Interviewer: The target is a STAS/SEC14 domain-containing protein from Sphingomonas: MQGEAYHIAVDPLREWVDIKLIGLWDHDTIRRFEADLRRDLTRLPAIGRQRTLFDLSDFIVQVPEVAAGFARLAADPGIASRRIAVIGPAPLLRMQARRVAPGYGFFGDRAEAVQWLNAADADDAPR

The starting design is a 64-residue, three-helix minibinder: SELIERIKELERILEEIGNDDLYDQVDKALDKEMKAEDGSSDADKVVARLIEAASDTIEKFLSQ

Predicted starting complex, target first:
């Protein structure tokens, strides 16, 4: 199926969540993403312990309604992650994403994001 | 689509220039457009306005 707006992969054993976001979303897409994310997170042994990657390399700047939806999700303790790394947002999207989620780590490539996510908790400074 | 391709073009230009002052100016222009939205416009119109704000900011910067 071509043109999927997102992919969510949950590894319950590693407590790892890998999410890719694609394209320009509308209200219906953010609503479906939230529902799918909450459902998939129930596979985790303890929500809140997981490490999460967001691959934004094929995502673009979003309209306010979608950005507000992500801000709401980022603020929800029921789906919080231990650490969240963001991979590859282009400049316009990066500007938007930093406003929505200032506490996340931002990286140019996956290897750096993975290394940061696997670091000991004493290394708390995001990139 | 045409909007997505236009956004990708602006992204390449920003990366090529690589200037922090320009990035700050574009960020402020986008923030202004995002805050002016009342939620009644369709997504394509909103994105077109964001593209125009970023494009106008880049053009002004380069004309200096």
């Amino acid at each position: 199926m071509q043109g999927e707006a997102y992919h969510i992969a949950v590894d319950p054993l590693r407590e790892w969540v890998d999410i890719k976001l694609i394209g320009l979303w509308d209200h219906d897409t953010i609503r479906r993403f939230e529902a799918d994310l909450r459902r998939d997170l129930t596979r985790l042994p303890a929500i809140g312990r997981q490490r999460t990657l967001f691959d934004l390399s094929d995502f673009i700047v979003q309209v306010p309604e979608v950005a507000a939806g992500f801000a709401r999700l980022a603020a929800d303790p029921g789906i919080a992650s231990r650490r969240i790394a963001v991979i590859g947002p282009a400049p316009l999207l990066r500007m938007q994403a930093r406003r929505v989620a200032p506490g996340y780590g931002f990286f140019g490539d996956r290897a750096e994001a993975v290394q940061w996510l696997n670091a000991a908790d004493a290394d708390d400074a995001p990139r | 689509s045409e909007l997505i391709e236009r956004i990708k073009e602006l992204e390449r230009i920003l990366e090529e220039i690589g200037n922090d002052d320009l990035y700050d100016q574009v960020d402020k222009a986008l923030d202004k457009e995002m805050k002016a939205e009342d939620g009644s416009s369709d997504a394509d119109k909103v994105v077109a306005r964001l593209i125009e704000a970023a494009s106008d900011t880049i053009e002004k910067f380069l004309s200096q």

Where does it sit?

Designer: Across two target stretches, I60 to E65 and A90 to R99, with L24 nearby. The surface is largely nonpolar, with a few charged residues. All structures and binding effects here come from assessing computed interfaces, and none is measured.

Interviewer: Binder I7 rests on target I60 and V61, and binder E15 on target P91. Briefly: I7->M + E15->H and binding?

Designer: Predicted to impair it. No reliable pose emerges. Flexible methionine may fit less snugly than isoleucine, but either mutation could be responsible.

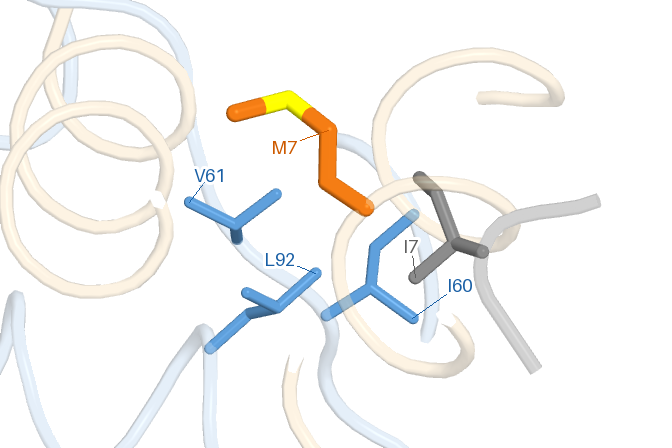
I7->M is overlaid on the parent pose near target I60, V61 and L92, with the old side chain gray, the new orange and target residues blue. Each close-up shows one of several predicted models, with close polar atoms joined by dashes; the text goes by what most predictions agree on, which may be fewer bonds.

Interviewer: In helix 3, V46 touches target V63 and P64. Does the binder bind better with V46->L?

Designer: No, worse, by prediction. Its placement becomes uncertain. Leucine is also hydrophobic, so shape is the likelier problem.

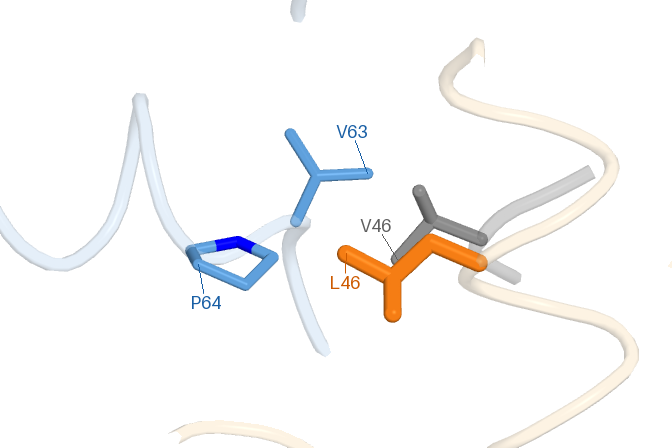
V46->L is shown beside target V63 and P64.

Interviewer: In helix 2, V26 and D27 touch target M95, and D27 forms a salt bridge with target R99. What is the expected affinity change for V26->M + D27->P?

Designer: A decrease, with no dependable pose. Proline removes the charge and may distort the helix, though methionine could contribute.

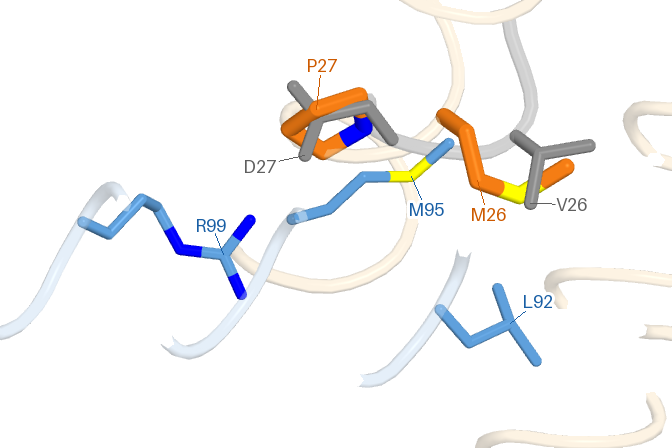
V26->M + D27->P appears with target L92, M95 and R99.

Interviewer: L50, in helix 3, grazes target V61 and Q62. L50->I and binding?

Designer: Improves it in the prediction, so this becomes the parent sequence. I50 still only grazes them, while binder L30 gains target V61 and binder E37 loses target P64. The different branching may adjust neighbouring packing.

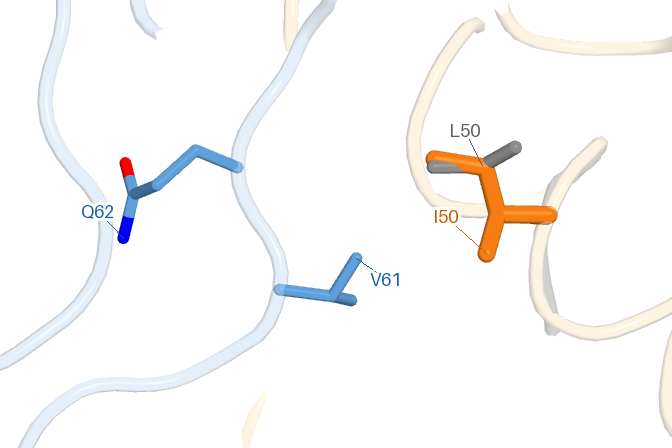
L50->I is shown beside target V61 and Q62.

Interviewer: Binder E11 lies against target A90, P91 and L92, hydrogen-bonding to the L92 backbone. Binder D27 engages target M95 and R99. Is binding better with E11->L + D27->N?

Designer: No, it is predicted to be far worse, with no settled pose. Leucine's side chain cannot hydrogen-bond and asparagine cannot form a salt bridge, so two polar anchors probably suffer together.

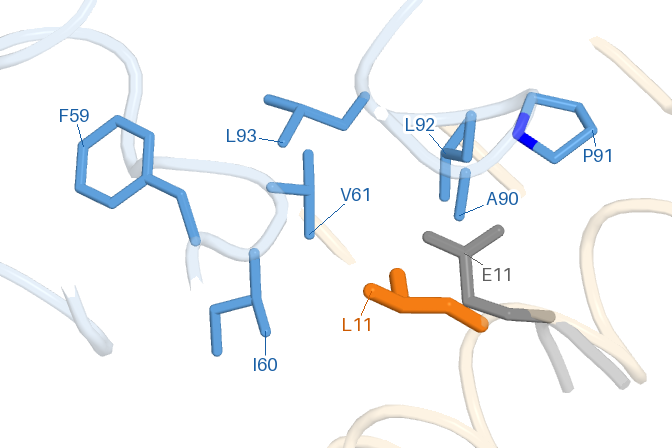
E11->L appears among target F59 to V61 and A90 to L93.

Interviewer: Binder I7 contacts target I60 and V61, while binder A54 brushes target L92. What affinity change is expected for I7->F + A54->K?

Designer: A large decrease. The binder cannot be placed reliably. The ring may crowd the interface, or lysine may bring charge into nonpolar surroundings.

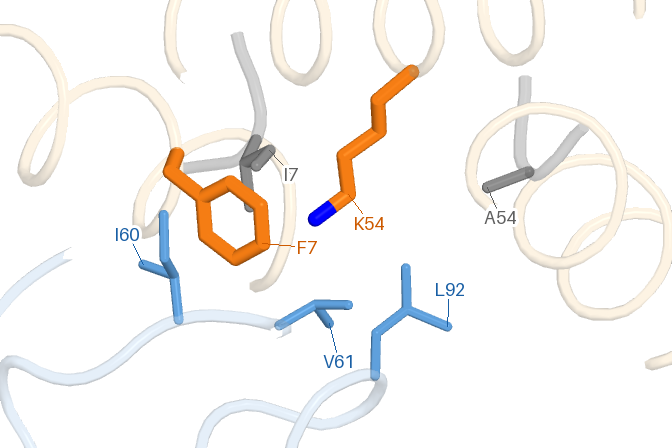
I7->F + A54->K is shown with target I60, V61 and L92.

Interviewer: Binder L10 touches target L92, and binder V46 meets target V63 and P64. Briefly: L10->A + V46->F?

Designer: Improves predicted binding, and both are kept. A10 has no steady target contact, while F46 spans target Q62, V63 and P64. Binder I7 and L30 leave target V61, the first gaining target L92, the second M95 and Q96. The broad ring plausibly covers its patch better, but the credit cannot be separated.

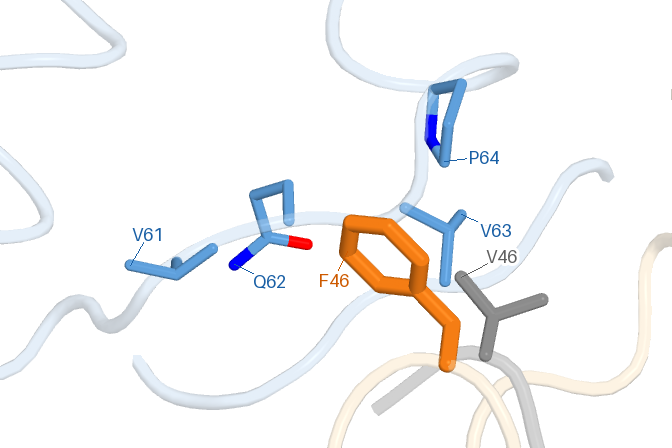
V46->F is shown against target V61 to P64.

Interviewer: Binder E11 now hydrogen-bonds to the backbone of target L92 and L93, and binder M34 touches target P64. Does E11->F + M34->N bind better?

Designer: No, far worse as modelled, without a trustworthy pose. Glutamate probably caps the exposed backbone NH groups where that target helix begins, which phenylalanine cannot do. Asparagine also offers less nonpolar surface.

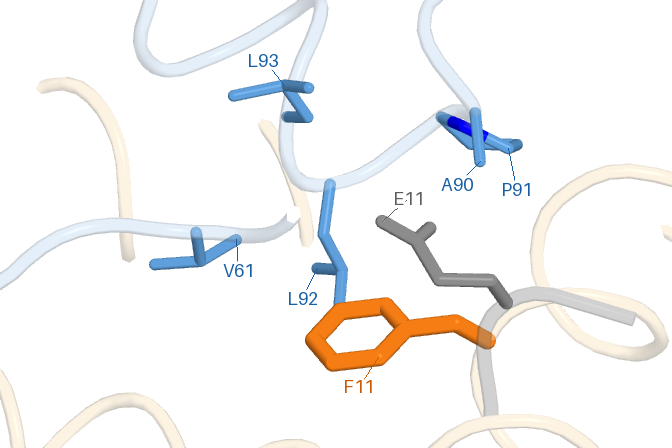
E11->F is overlaid on the parent pose near target A90 to L93.

Interviewer: Binder L14 rests on target P91 and L92, and binder D31 pairs with target R99. What is the expected affinity change for L14->R + D31->H?

Designer: A steep drop, and the placement is unresolved. Putting charge on a hydrophobic patch and removing a salt bridge are both plausible causes.

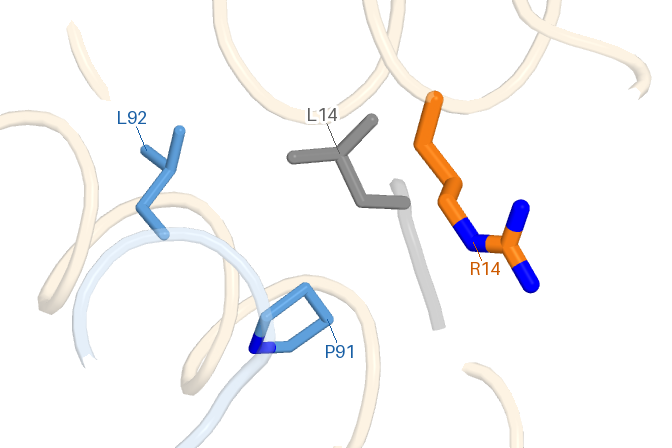
L14->R is overlaid on the parent pose beside target P91 and L92.

Interviewer: Back to binder E11, at the target's L92 and L93 backbone, and binder M34, on target P64. E11->W + M34->W and binding?

Designer: Severely impairs it, by prediction. No convincing pose forms. Tryptophan cannot accept hydrogen bonds as glutamate does, and either ring may be too bulky.

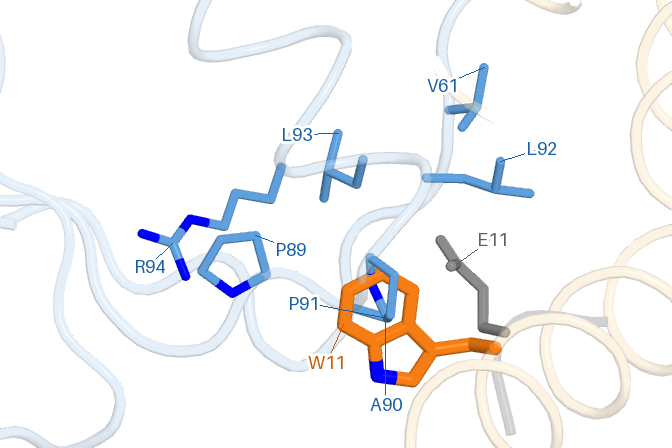
E11->W is overlaid on the parent pose near target V61 and P89 to R94.

Interviewer: Binder V26 leans on target M95. Is binding better with V26->A?

Designer: No, it is computed to be far worse. A26 still touches M95, but binder I7 trades target L92 for V61, and binder V47 loses target L24. Those small shifts don't clearly explain so large a loss.

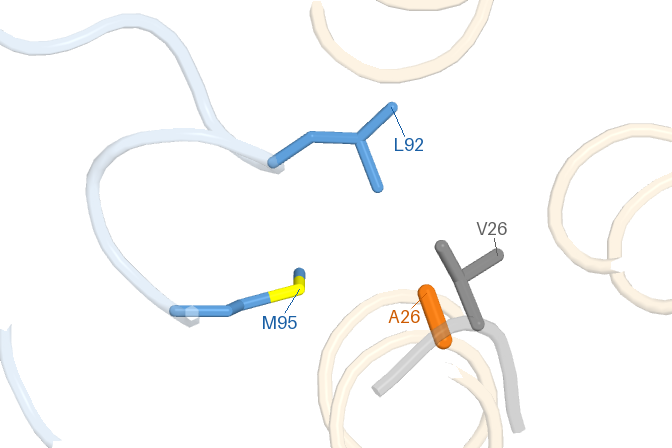
V26->A is shown beside target L92 and M95.

Interviewer: Y23, in helix 2, covers target P91 and M95, and the binder's loop residue S40 skims target E65. What affinity change is expected for Y23->E + S40->T?

Designer: A decrease. E23 keeps M95 and forms a salt bridge with target R94, but loses P91. T40 makes no lasting contact, and binder I7 and E37 lose target I60 and P64 respectively. The new charge pair apparently cannot repay the lost packing.

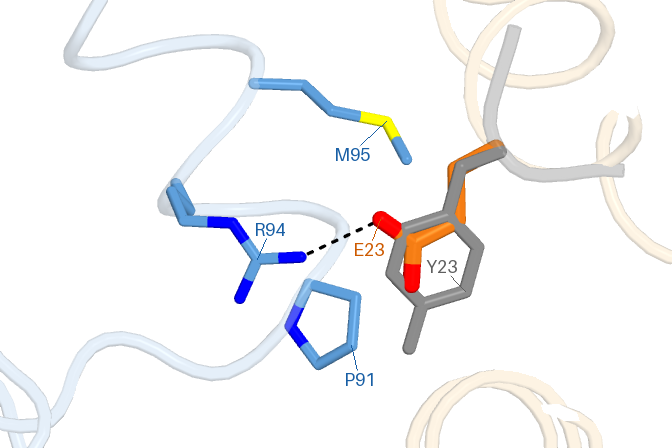
Y23->E appears with target P91, R94 and M95.

Interviewer: A54, in helix 3, now rests on target L92. Briefly: A54->V and binding?

Designer: Essentially no predicted effect, so the parent sequence stays. V54 keeps that contact, binder I7 gains target V61, and binder E37 loses target P64. The extra bulk seems merely tolerated.

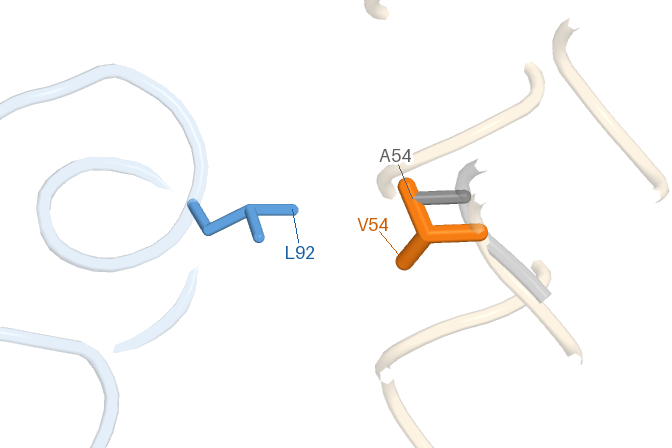
A54->V is shown beside target L92.

Interviewer: Binder E37 touches target P64, and binder I50 just reaches target V61 and L92. Does E37->M + I50->L bind better?

Designer: Yes, better by prediction, and both carry forward. M37 only brushes P64, while the restored L50 settles on V61. Binder S40 forms a backbone-to-backbone hydrogen bond with target E65, which binder S41 also touches. Binder I7 swaps target L92 for V61, and binder V47 loses target L24. Removing a negative charge near E65 may let the loop approach, though neither mutation is isolated here.

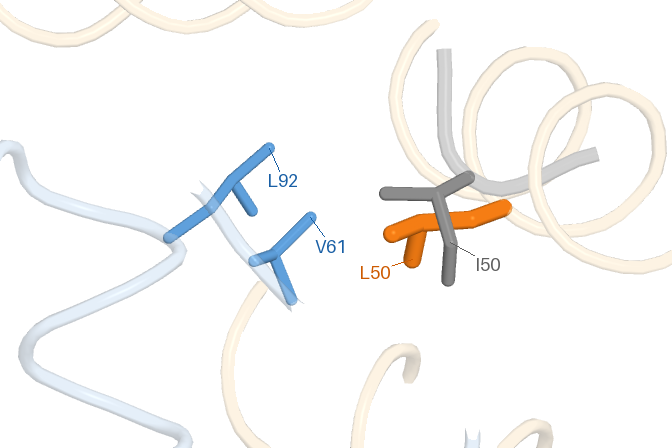
I50->L is shown with target V61 and L92.

Interviewer: In this parent sequence, V26 still contacts target M95. What is the expected affinity change for V26->A here?

Designer: An increase, and it is kept. A26 retains M95, while binder A43 and V47 both gain target L24. The same mutation was very costly before positions 37 and 50 changed, so its effect probably depends on how the surrounding helices pack.

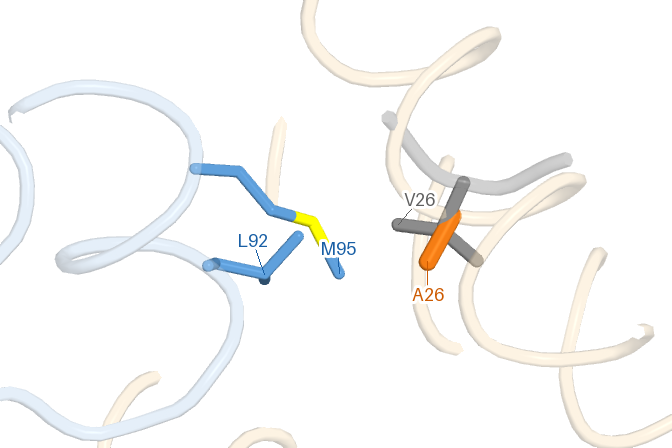
V26->A appears with target L92 and M95.

Interviewer: Binder A54 now only skims target L92. A54->V and binding?

Designer: No real effect is predicted, so alanine stays. V54 sits more fully on L92, but binder L50 loses that residue and binder A26 loses target M95. The changes may cancel.

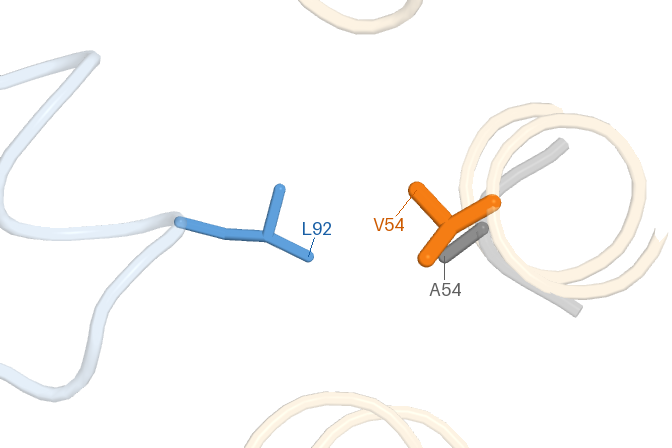
A54->V appears next to target L92.

Interviewer: Binder M34 touches target P64, and binder F46 covers target Q62 to P64. Is binding better with M34->Y + F46->R?

Designer: No, far worse in the prediction, with no credible pose. Arginine replaces an aromatic face with a charge on a mostly nonpolar patch, and tyrosine may crowd the same spot.

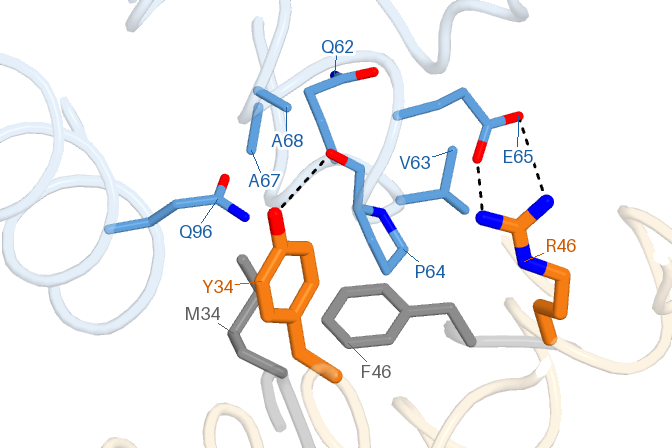
M34->Y + F46->R is shown with target Q62 to E65, A67, A68 and Q96.

Interviewer: Binder Y23 lies on target P91 and M95, and binder L50 on target V61 and L92. What affinity change is expected for Y23->S + L50->R?

Designer: A large decrease, and the binder shifts. S23 keeps only M95, and R50 finds no stable partner. Binder D20 gains a salt bridge with target R94, but binder A26 and L30 lose target M95, and L30 also loses target Q96. Lost hydrophobic packing is the likely cause.

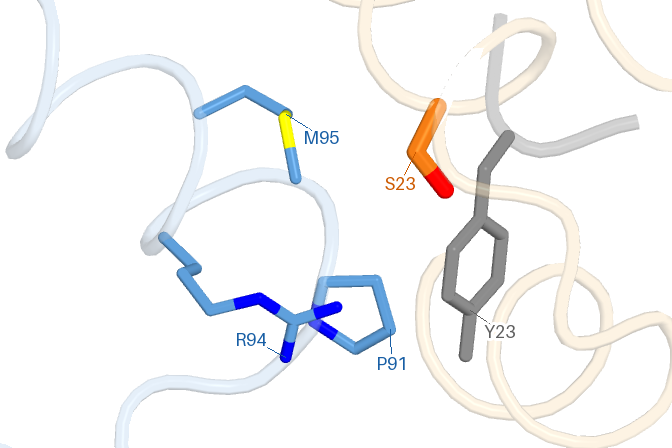
Y23->S is shown with target P91, R94 and M95.

Interviewer: Which design comes out best overall?

Designer: The one carrying L10->A + V26->A + E37->M + V46->F. Its interface is modelled with confidence, and it is predicted to bind far better than the start: SELIERIKEAERILEEIGNDDLYDQADKALDKEMKAMDGSSDADKFVARLIEAASDTIEKFLSQ

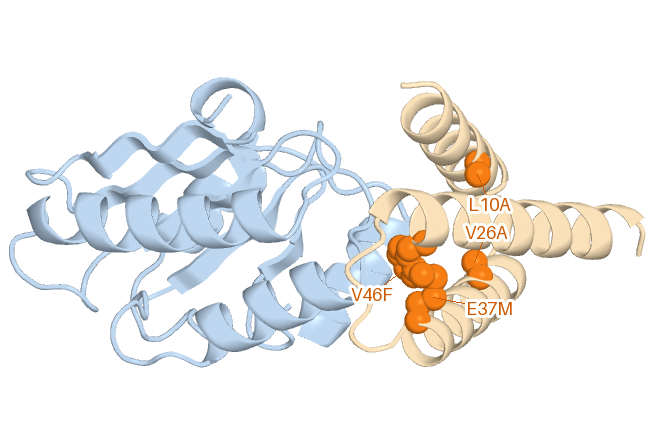
The whole final complex shows the target in pale blue, the binder in pale orange and side chains differing from the start as orange spheres.

Interviewer: What does this target want from a binder?

Designer: The predictions favor hydrophobic packing held by a few polar anchors. Binder E11 meets the backbone of target L92 and L93, binder D27 and D31 pair with target R99, and the backbone of binder S40 bonds to target E65. Aromatic rings suit binder position 23, over target P91 and M95, and position 46, over target Q62 to P64. Nonpolar binder residues L14, L30, M34 and L50 fill out the interface.

They disfavor replacing the acidic anchors, putting positive charge at binder positions 14, 46, 50 or 54, and trading packing for a salt bridge to target R94, although that evidence all comes from paired mutations. Alanine and valine do about equally well at binder position 54, while the better of the two at position 26 depends on the rest of the sequence.